Biochemist: The target is a HicA family toxin of a type II toxin-antitoxin system, from Bacteroidota.

Target sequence: MVRHISNIPLTTFRKFLESKGLKIIRTRGGHEIWSRKDLHRPVVMQSHISPVPEFIVNQILKTIGSNREELGRFMNS

Starting antibody Fv, numbered sequentially along each chain: VH: EVQLQQSGAELVKPGASVKLSCTASGFTEDLVMTHWVKQRPEKGLEWIGRIERVYGWTKYDPKFQDKATITADTSSNTAYLQLSSLTSEDTAVYYCAGVDYLSKDYWGQGTTLTVSS VL: DIQMTQSPASLSASVGETVTITCRASGNINGSLAWYQQKQGKSPQLLVYNADTLGDGVPSRFSGSGSGTQYSLKINSLQPEDFGSYYCQHSYGTPVTFGGGTKLEIK

Structural biologist: All structures and binding outcomes here are computed rather than measured.

Biochemist: I'll mark the antibody's heavy and light chains HC and LC, and leave target residues unprefixed. LC N50, in CDR-L2, hydrogen-bonds to T63 and the Q59 backbone, lies against K62 and bonds to it through its own backbone. What's the effect of LC N50H on binding?

Structural biologist: Strongly negative, by prediction. No reliable pose emerges, so I can't describe new contacts. The ring may not fit where the small amide does.

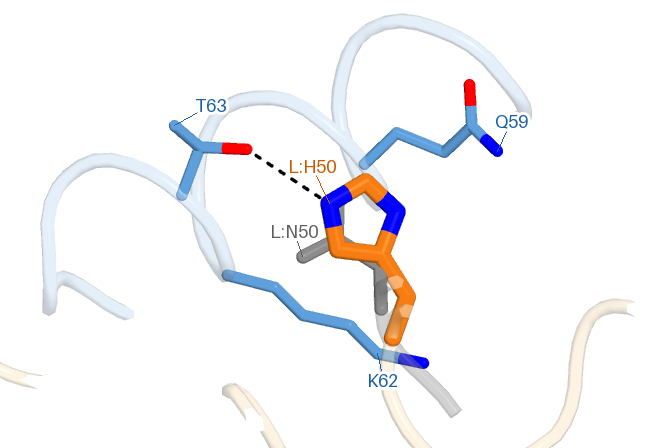
LC N50H beside Q59, K62 and T63, with the old side chain gray, the new one orange and target residues blue. In every panel, a dashed line is a polar contact in that particular model; the text follows the consensus of the predictions, so the two can differ.

Biochemist: LC V96, in CDR-L3, rests against H40. What's the consequence of LC V96L?

Structural biologist: A predicted decline. Leucine still touches H40, which gains hydrogen bonds to LC T94 and the LC G93 backbone but loses contact with LC S91. The larger side chain probably shifts how the histidine sits.

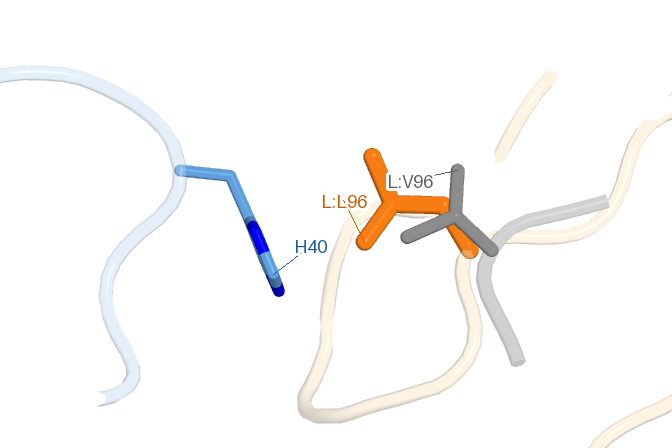
LC V96L beside H40.

Biochemist: HC S103, in CDR-H3, hydrogen-bonds to R41 through both backbone and side chain. Is HC S103N likely to make the antibody stickier?

Structural biologist: Yes, it's predicted to be stickier, and this design becomes the baseline. Asparagine keeps those bonds, touches P42 and hydrogen-bonds to its backbone. The amide's longer reach plausibly helps.

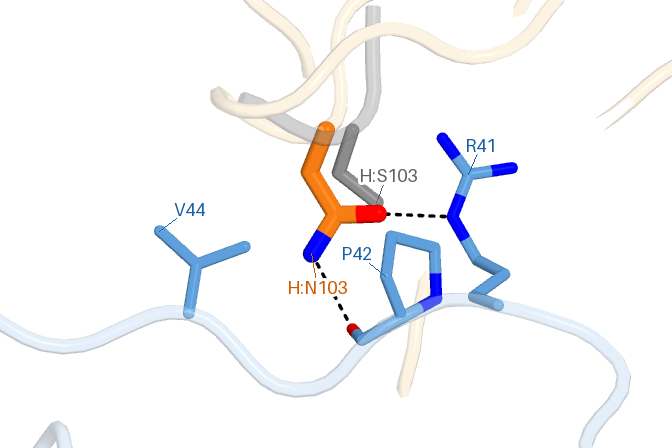
HC S103N with R41, P42 and V44.

Biochemist: On this baseline, LC V96 still touches H40. What verdict would you give LC V96L here?

Structural biologist: Unfavourable; predicted binding goes down again. Leucine keeps H40, which again trades LC S91 for a bond to the LC G93 backbone. HC M33 also loses P42, and HC K59 its bond to the D38 backbone. This spot seems sized for valine.

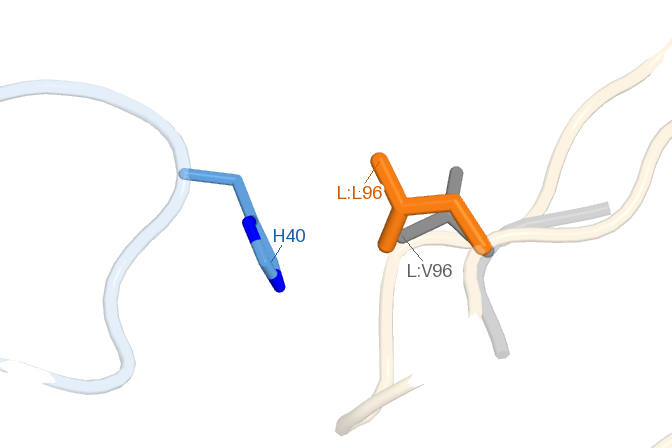
LC V96L beside H40, in the design carrying HC S103N.

Biochemist: LC N30, in CDR-L1, hydrogen-bonds to the S66 backbone. What effect does LC N30K have?

Structural biologist: Neutral, as modelled, so it isn't kept. Lysine gives up that bond and only grazes K62, suggesting that the bond contributes little.

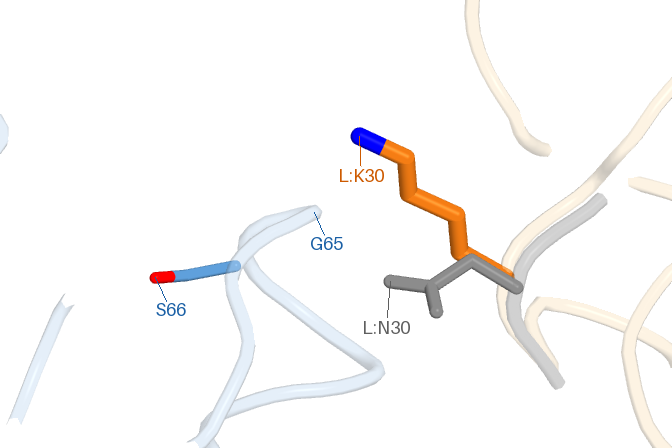
LC N30K with G65 and S66.

Biochemist: HC D100, in CDR-H3, only brushes P42. Describe the binding consequence of HC D100S.

Structural biologist: Essentially none is predicted, and the baseline stands. Serine is just as marginal, though the HC L31 backbone gains a bond to R26. The charge here appears dispensable.

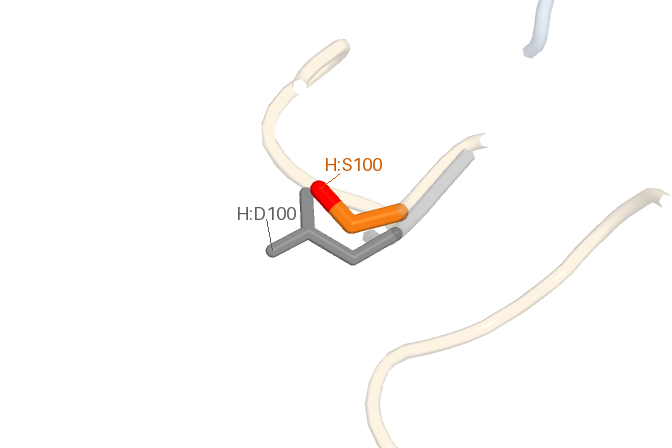
HC D100S, with no target residue near enough to draw.

Biochemist: LC D52, in CDR-L2, forms a salt bridge with K62. Is LC D52V likely to be stickier?

Structural biologist: No, it's expected to be far less sticky. Valine hardly reaches K62 and cannot pair with its positive charge, so the lost salt bridge is the likely cause.

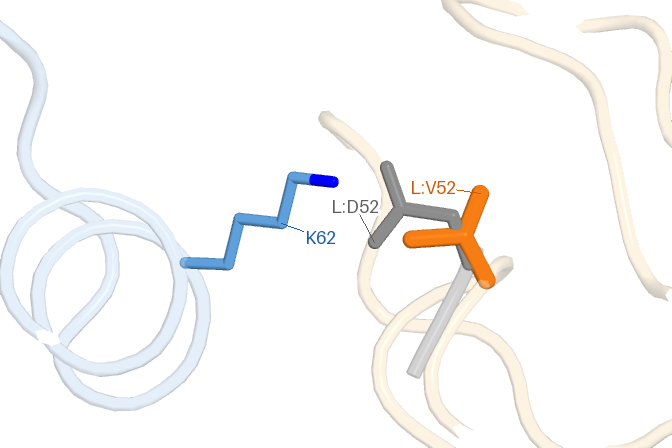
LC D52V beside K62.

Biochemist: Back to LC N50, with its bonds to Q59, K62 and T63. What's your verdict on LC N50Q?

Structural biologist: Very unfavourable; predicted binding falls sharply. Glutamine rests on Q59 and still bonds to its backbone and to T63, but loses K62. LC N30 also lets go of S66, and LC Y49 of R41. Since histidine fares badly too, the site probably needs asparagine's compact shape as well as its polarity.

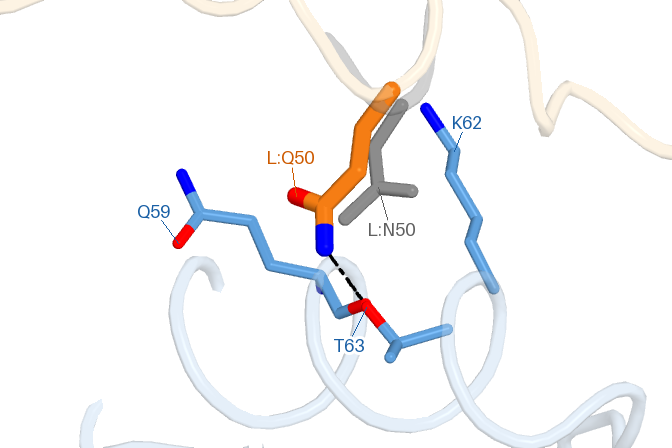
LC N50Q with Q59, K62 and T63.

Biochemist: HC E29, in CDR-H1, bonds to R26 through its own backbone. What's the effect of HC E29Q?

Structural biologist: Neutral in the prediction, so glutamate stays. Glutamine makes the same backbone bond, which presumably has no need of a charged side chain.

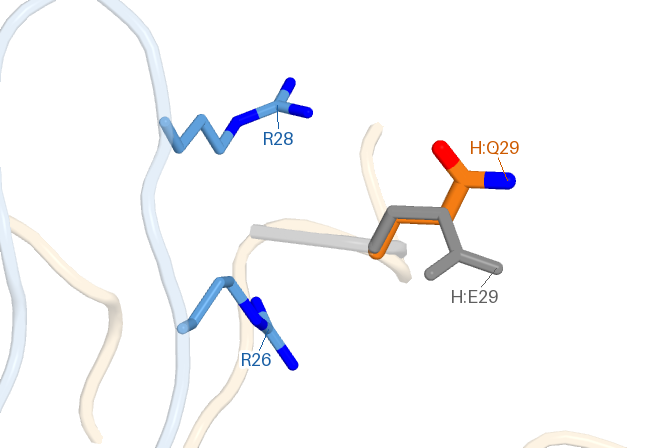
HC E29Q with R26 and R28.

Biochemist: The framework residue LC Y49 lies against R41. What follows from LC Y49D?

Structural biologist: No real change in computed binding, and the swap is set aside. Aspartate forms a salt bridge with R41, while HC N103 loses its hold on P42. The new charge pair may simply offset that loss and the missing ring.

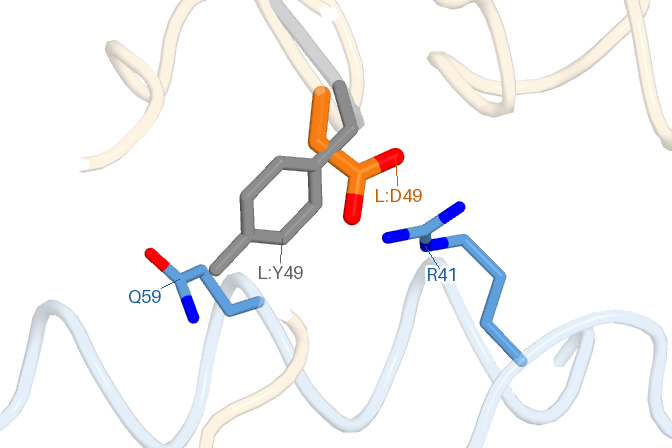
LC Y49D with R41 and Q59.

Biochemist: HC V99, in CDR-H3, sits against P42. Would HC V99I make the antibody stickier?

Structural biologist: Yes, by prediction, and it joins HC S103N in the baseline. Isoleucine touches R41 as well as P42. Its extra carbon likely fills space while preserving valine's branching close to the backbone.

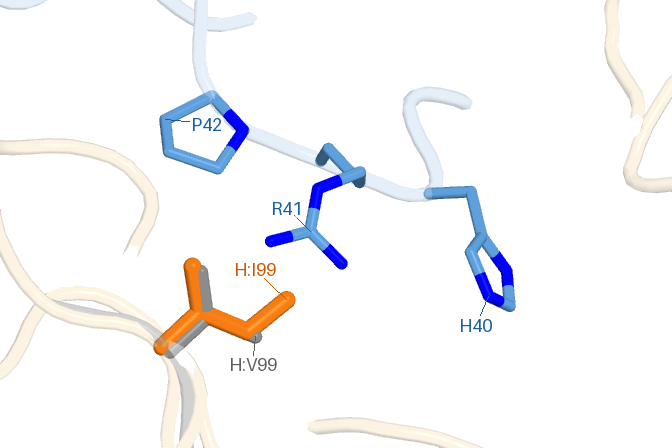
HC V99I with H40, R41 and P42.

Biochemist: HC Y101, in the same loop, contacts R28, H31 and I33. How do you judge HC Y101Q?

Structural biologist: Neutral; modelled binding is flat, and tyrosine stays. Glutamine keeps R28 and I33 but loses H31, while the backbones of HC D30 and HC L31 gain bonds to R26. The aromatic ring doesn't seem essential.

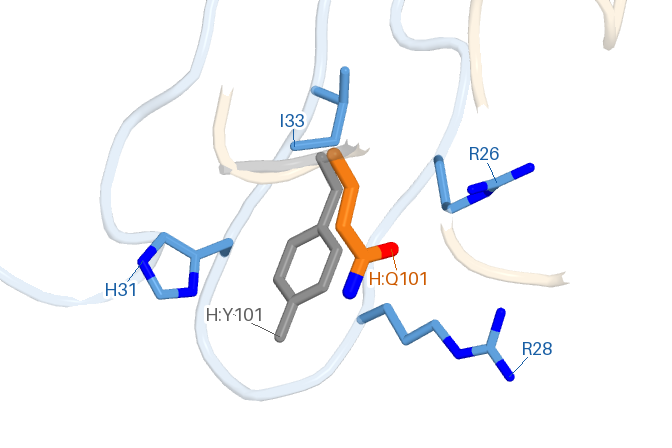
HC Y101Q with R26, R28, H31 and I33.

Biochemist: LC T53, in CDR-L2, only skims Q59 in this baseline. What's the effect of LC T53M?

Structural biologist: Predicted to be neutral, so it isn't carried forward. Methionine settles against F55 and Q59, and the HC L31 backbone bonds to R26. The contacts don't explain why this brings no gain.

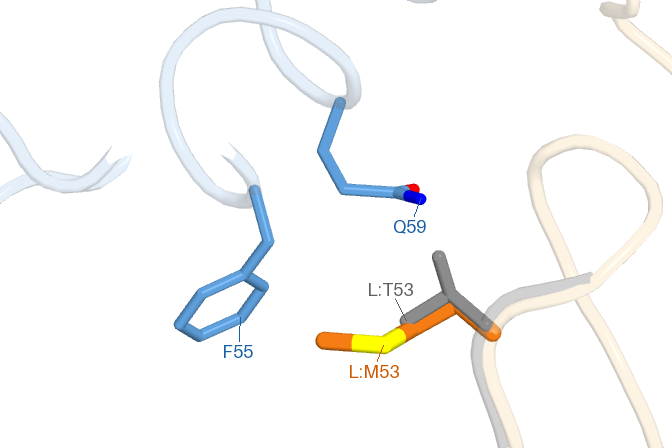
LC T53M with F55 and Q59.

Biochemist: HC E29 now leans on R26 besides making its backbone bond. What's the consequence of HC E29F?

Structural biologist: A predicted improvement, and it enters the baseline. Yet phenylalanine has no consistent contact with the target, HC N103 loses P42, and LC N30 loses its bond to S66. The contacts don't account for the gain, nor does charge removal alone, since glutamine is neutral. An effect on loop shape is possible, but that's a guess.

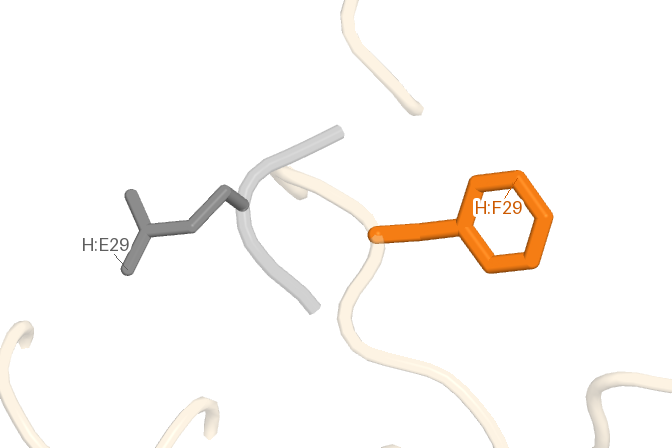
HC E29F, with the old binder laid onto the new pose and no target residue near enough to draw.

Biochemist: HC E52, in CDR-H2, touches I25. Is HC E52F likely to be stickier?

Structural biologist: No, far less sticky, as modelled. Phenylalanine reaches I25, S35 and P42, and HC Y55 gains a bond to the I24 backbone. But HC V32 and HC V54 both lose I25, and HC K59 loses its bond to the D38 backbone. The ring probably wins its contacts by displacing its neighbours.

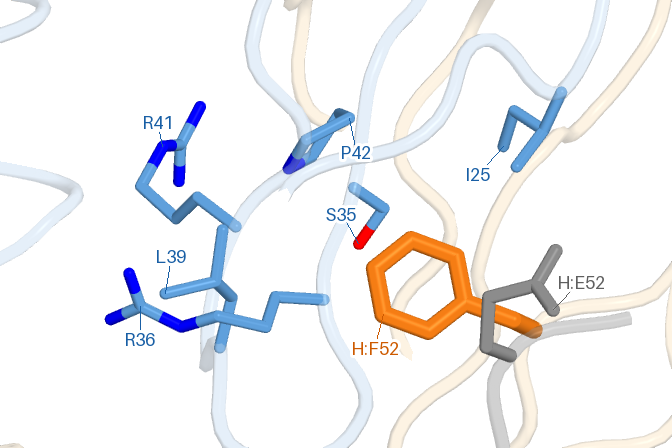
HC E52F with I25, S35, R36, L39, R41 and P42.

Biochemist: HC D105, in CDR-H3, makes a salt bridge with R41. What verdict does HC D105E get?

Structural biologist: Neutral; predicted binding holds level, and aspartate stays. Glutamate keeps the bridge, though HC N103 loses a contact with V44. Either length of acid seems to serve.

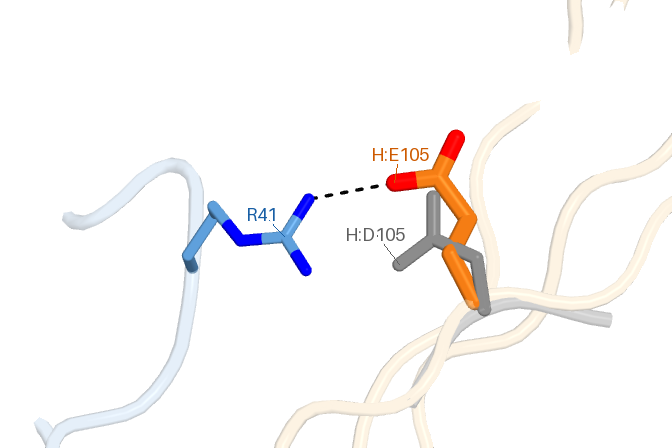
HC D105E beside R41.

Biochemist: HC I99 nestles against R41 and P42. What's the effect of HC I99L?

Structural biologist: Negative, by prediction. Leucine touches the same residues, while HC N103 shifts from V44 to P42. Leucine and isoleucine are the same size, so the position of the branch probably matters.

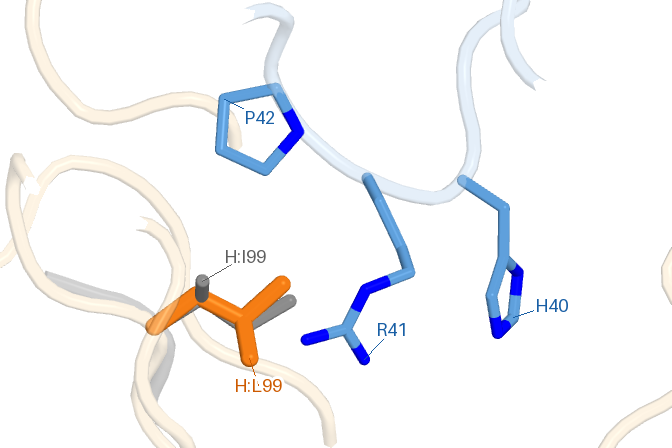
HC I99L with H40, R41 and P42.

Biochemist: Returning to HC D105 and its bridge to R41, what's the consequence of HC D105G?

Structural biologist: A decline in computed binding. Glycine makes no lasting contact, LC Y49 loses R41, HC M33 loses P42, and HC K59 loses its bond to D38. HC R50 and LC G93 gain bonds to H40, and HC N103 touches P42, apparently without compensating. With glutamate tolerated, the missing charge is the likely cause, though glycine may also loosen the loop.

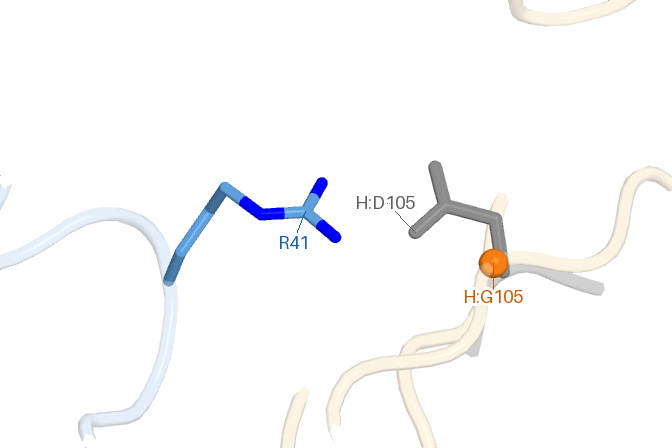
HC D105G beside R41.

Biochemist: Which design comes out best overall?

Structural biologist: The one carrying HC E29F + HC V99I + HC S103N. It's predicted to bind far better than the starting antibody, with a confidently modelled interface.

Its sequence: VH: EVQLQQSGAELVKPGASVKLSCTASGFTFDLVMTHWVKQRPEKGLEWIGRIERVYGWTKYDPKFQDKATITADTSSNTAYLQLSSLTSEDTAVYYCAGIDYLNKDYWGQGTTLTVSS VL: DIQMTQSPASLSASVGETVTITCRASGNINGSLAWYQQKQGKSPQLLVYNADTLGDGVPSRFSGSGSGTQYSLKINSLQPEDFGSYYCQHSYGTPVTFGGGTKLEIK

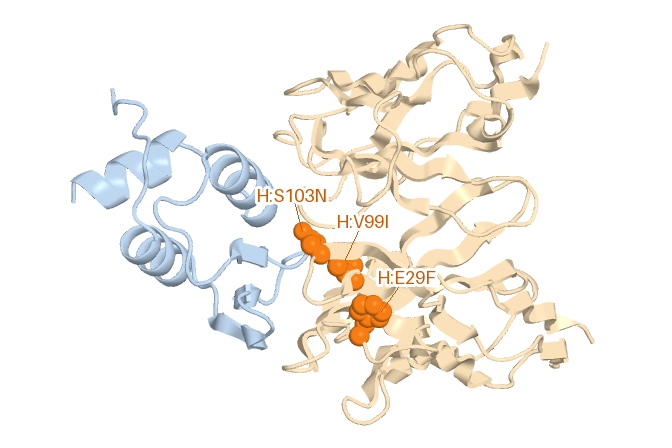
The whole final complex, with the target pale blue, the antibody pale orange and the side chains that differ from the start as orange spheres.

Biochemist: So what does this target want from a binder?

Structural biologist: The predictions favour a close fit around its H40, R41 and P42 loop: compact valine at LC 96, isoleucine at HC 99, hydrogen-bonding asparagine at HC 103 and an acid at HC 105. On the helix bearing Q59, K62 and T63, they favour the small amide of LC N50 and the negative charge of LC D52. They also prefer phenylalanine at HC 29, for unclear reasons.

HC M33, HC H35, HC W47 and HC R50 help enclose the target loop, and HC Y55 and HC W57 cover the nearby strands, but no swap probes them. LC 30, LC 49, LC 53, HC 100 and HC 101 tolerate the swaps tried, with no predicted gain.

The predictions argue against larger side chains at LC 50 and LC 96, a bulky ring at HC 52, leucine at HC 99, and removing the acids that face K62 and R41. Added contacts alone don't ensure better predicted binding, especially when they disturb the neighbours' fit.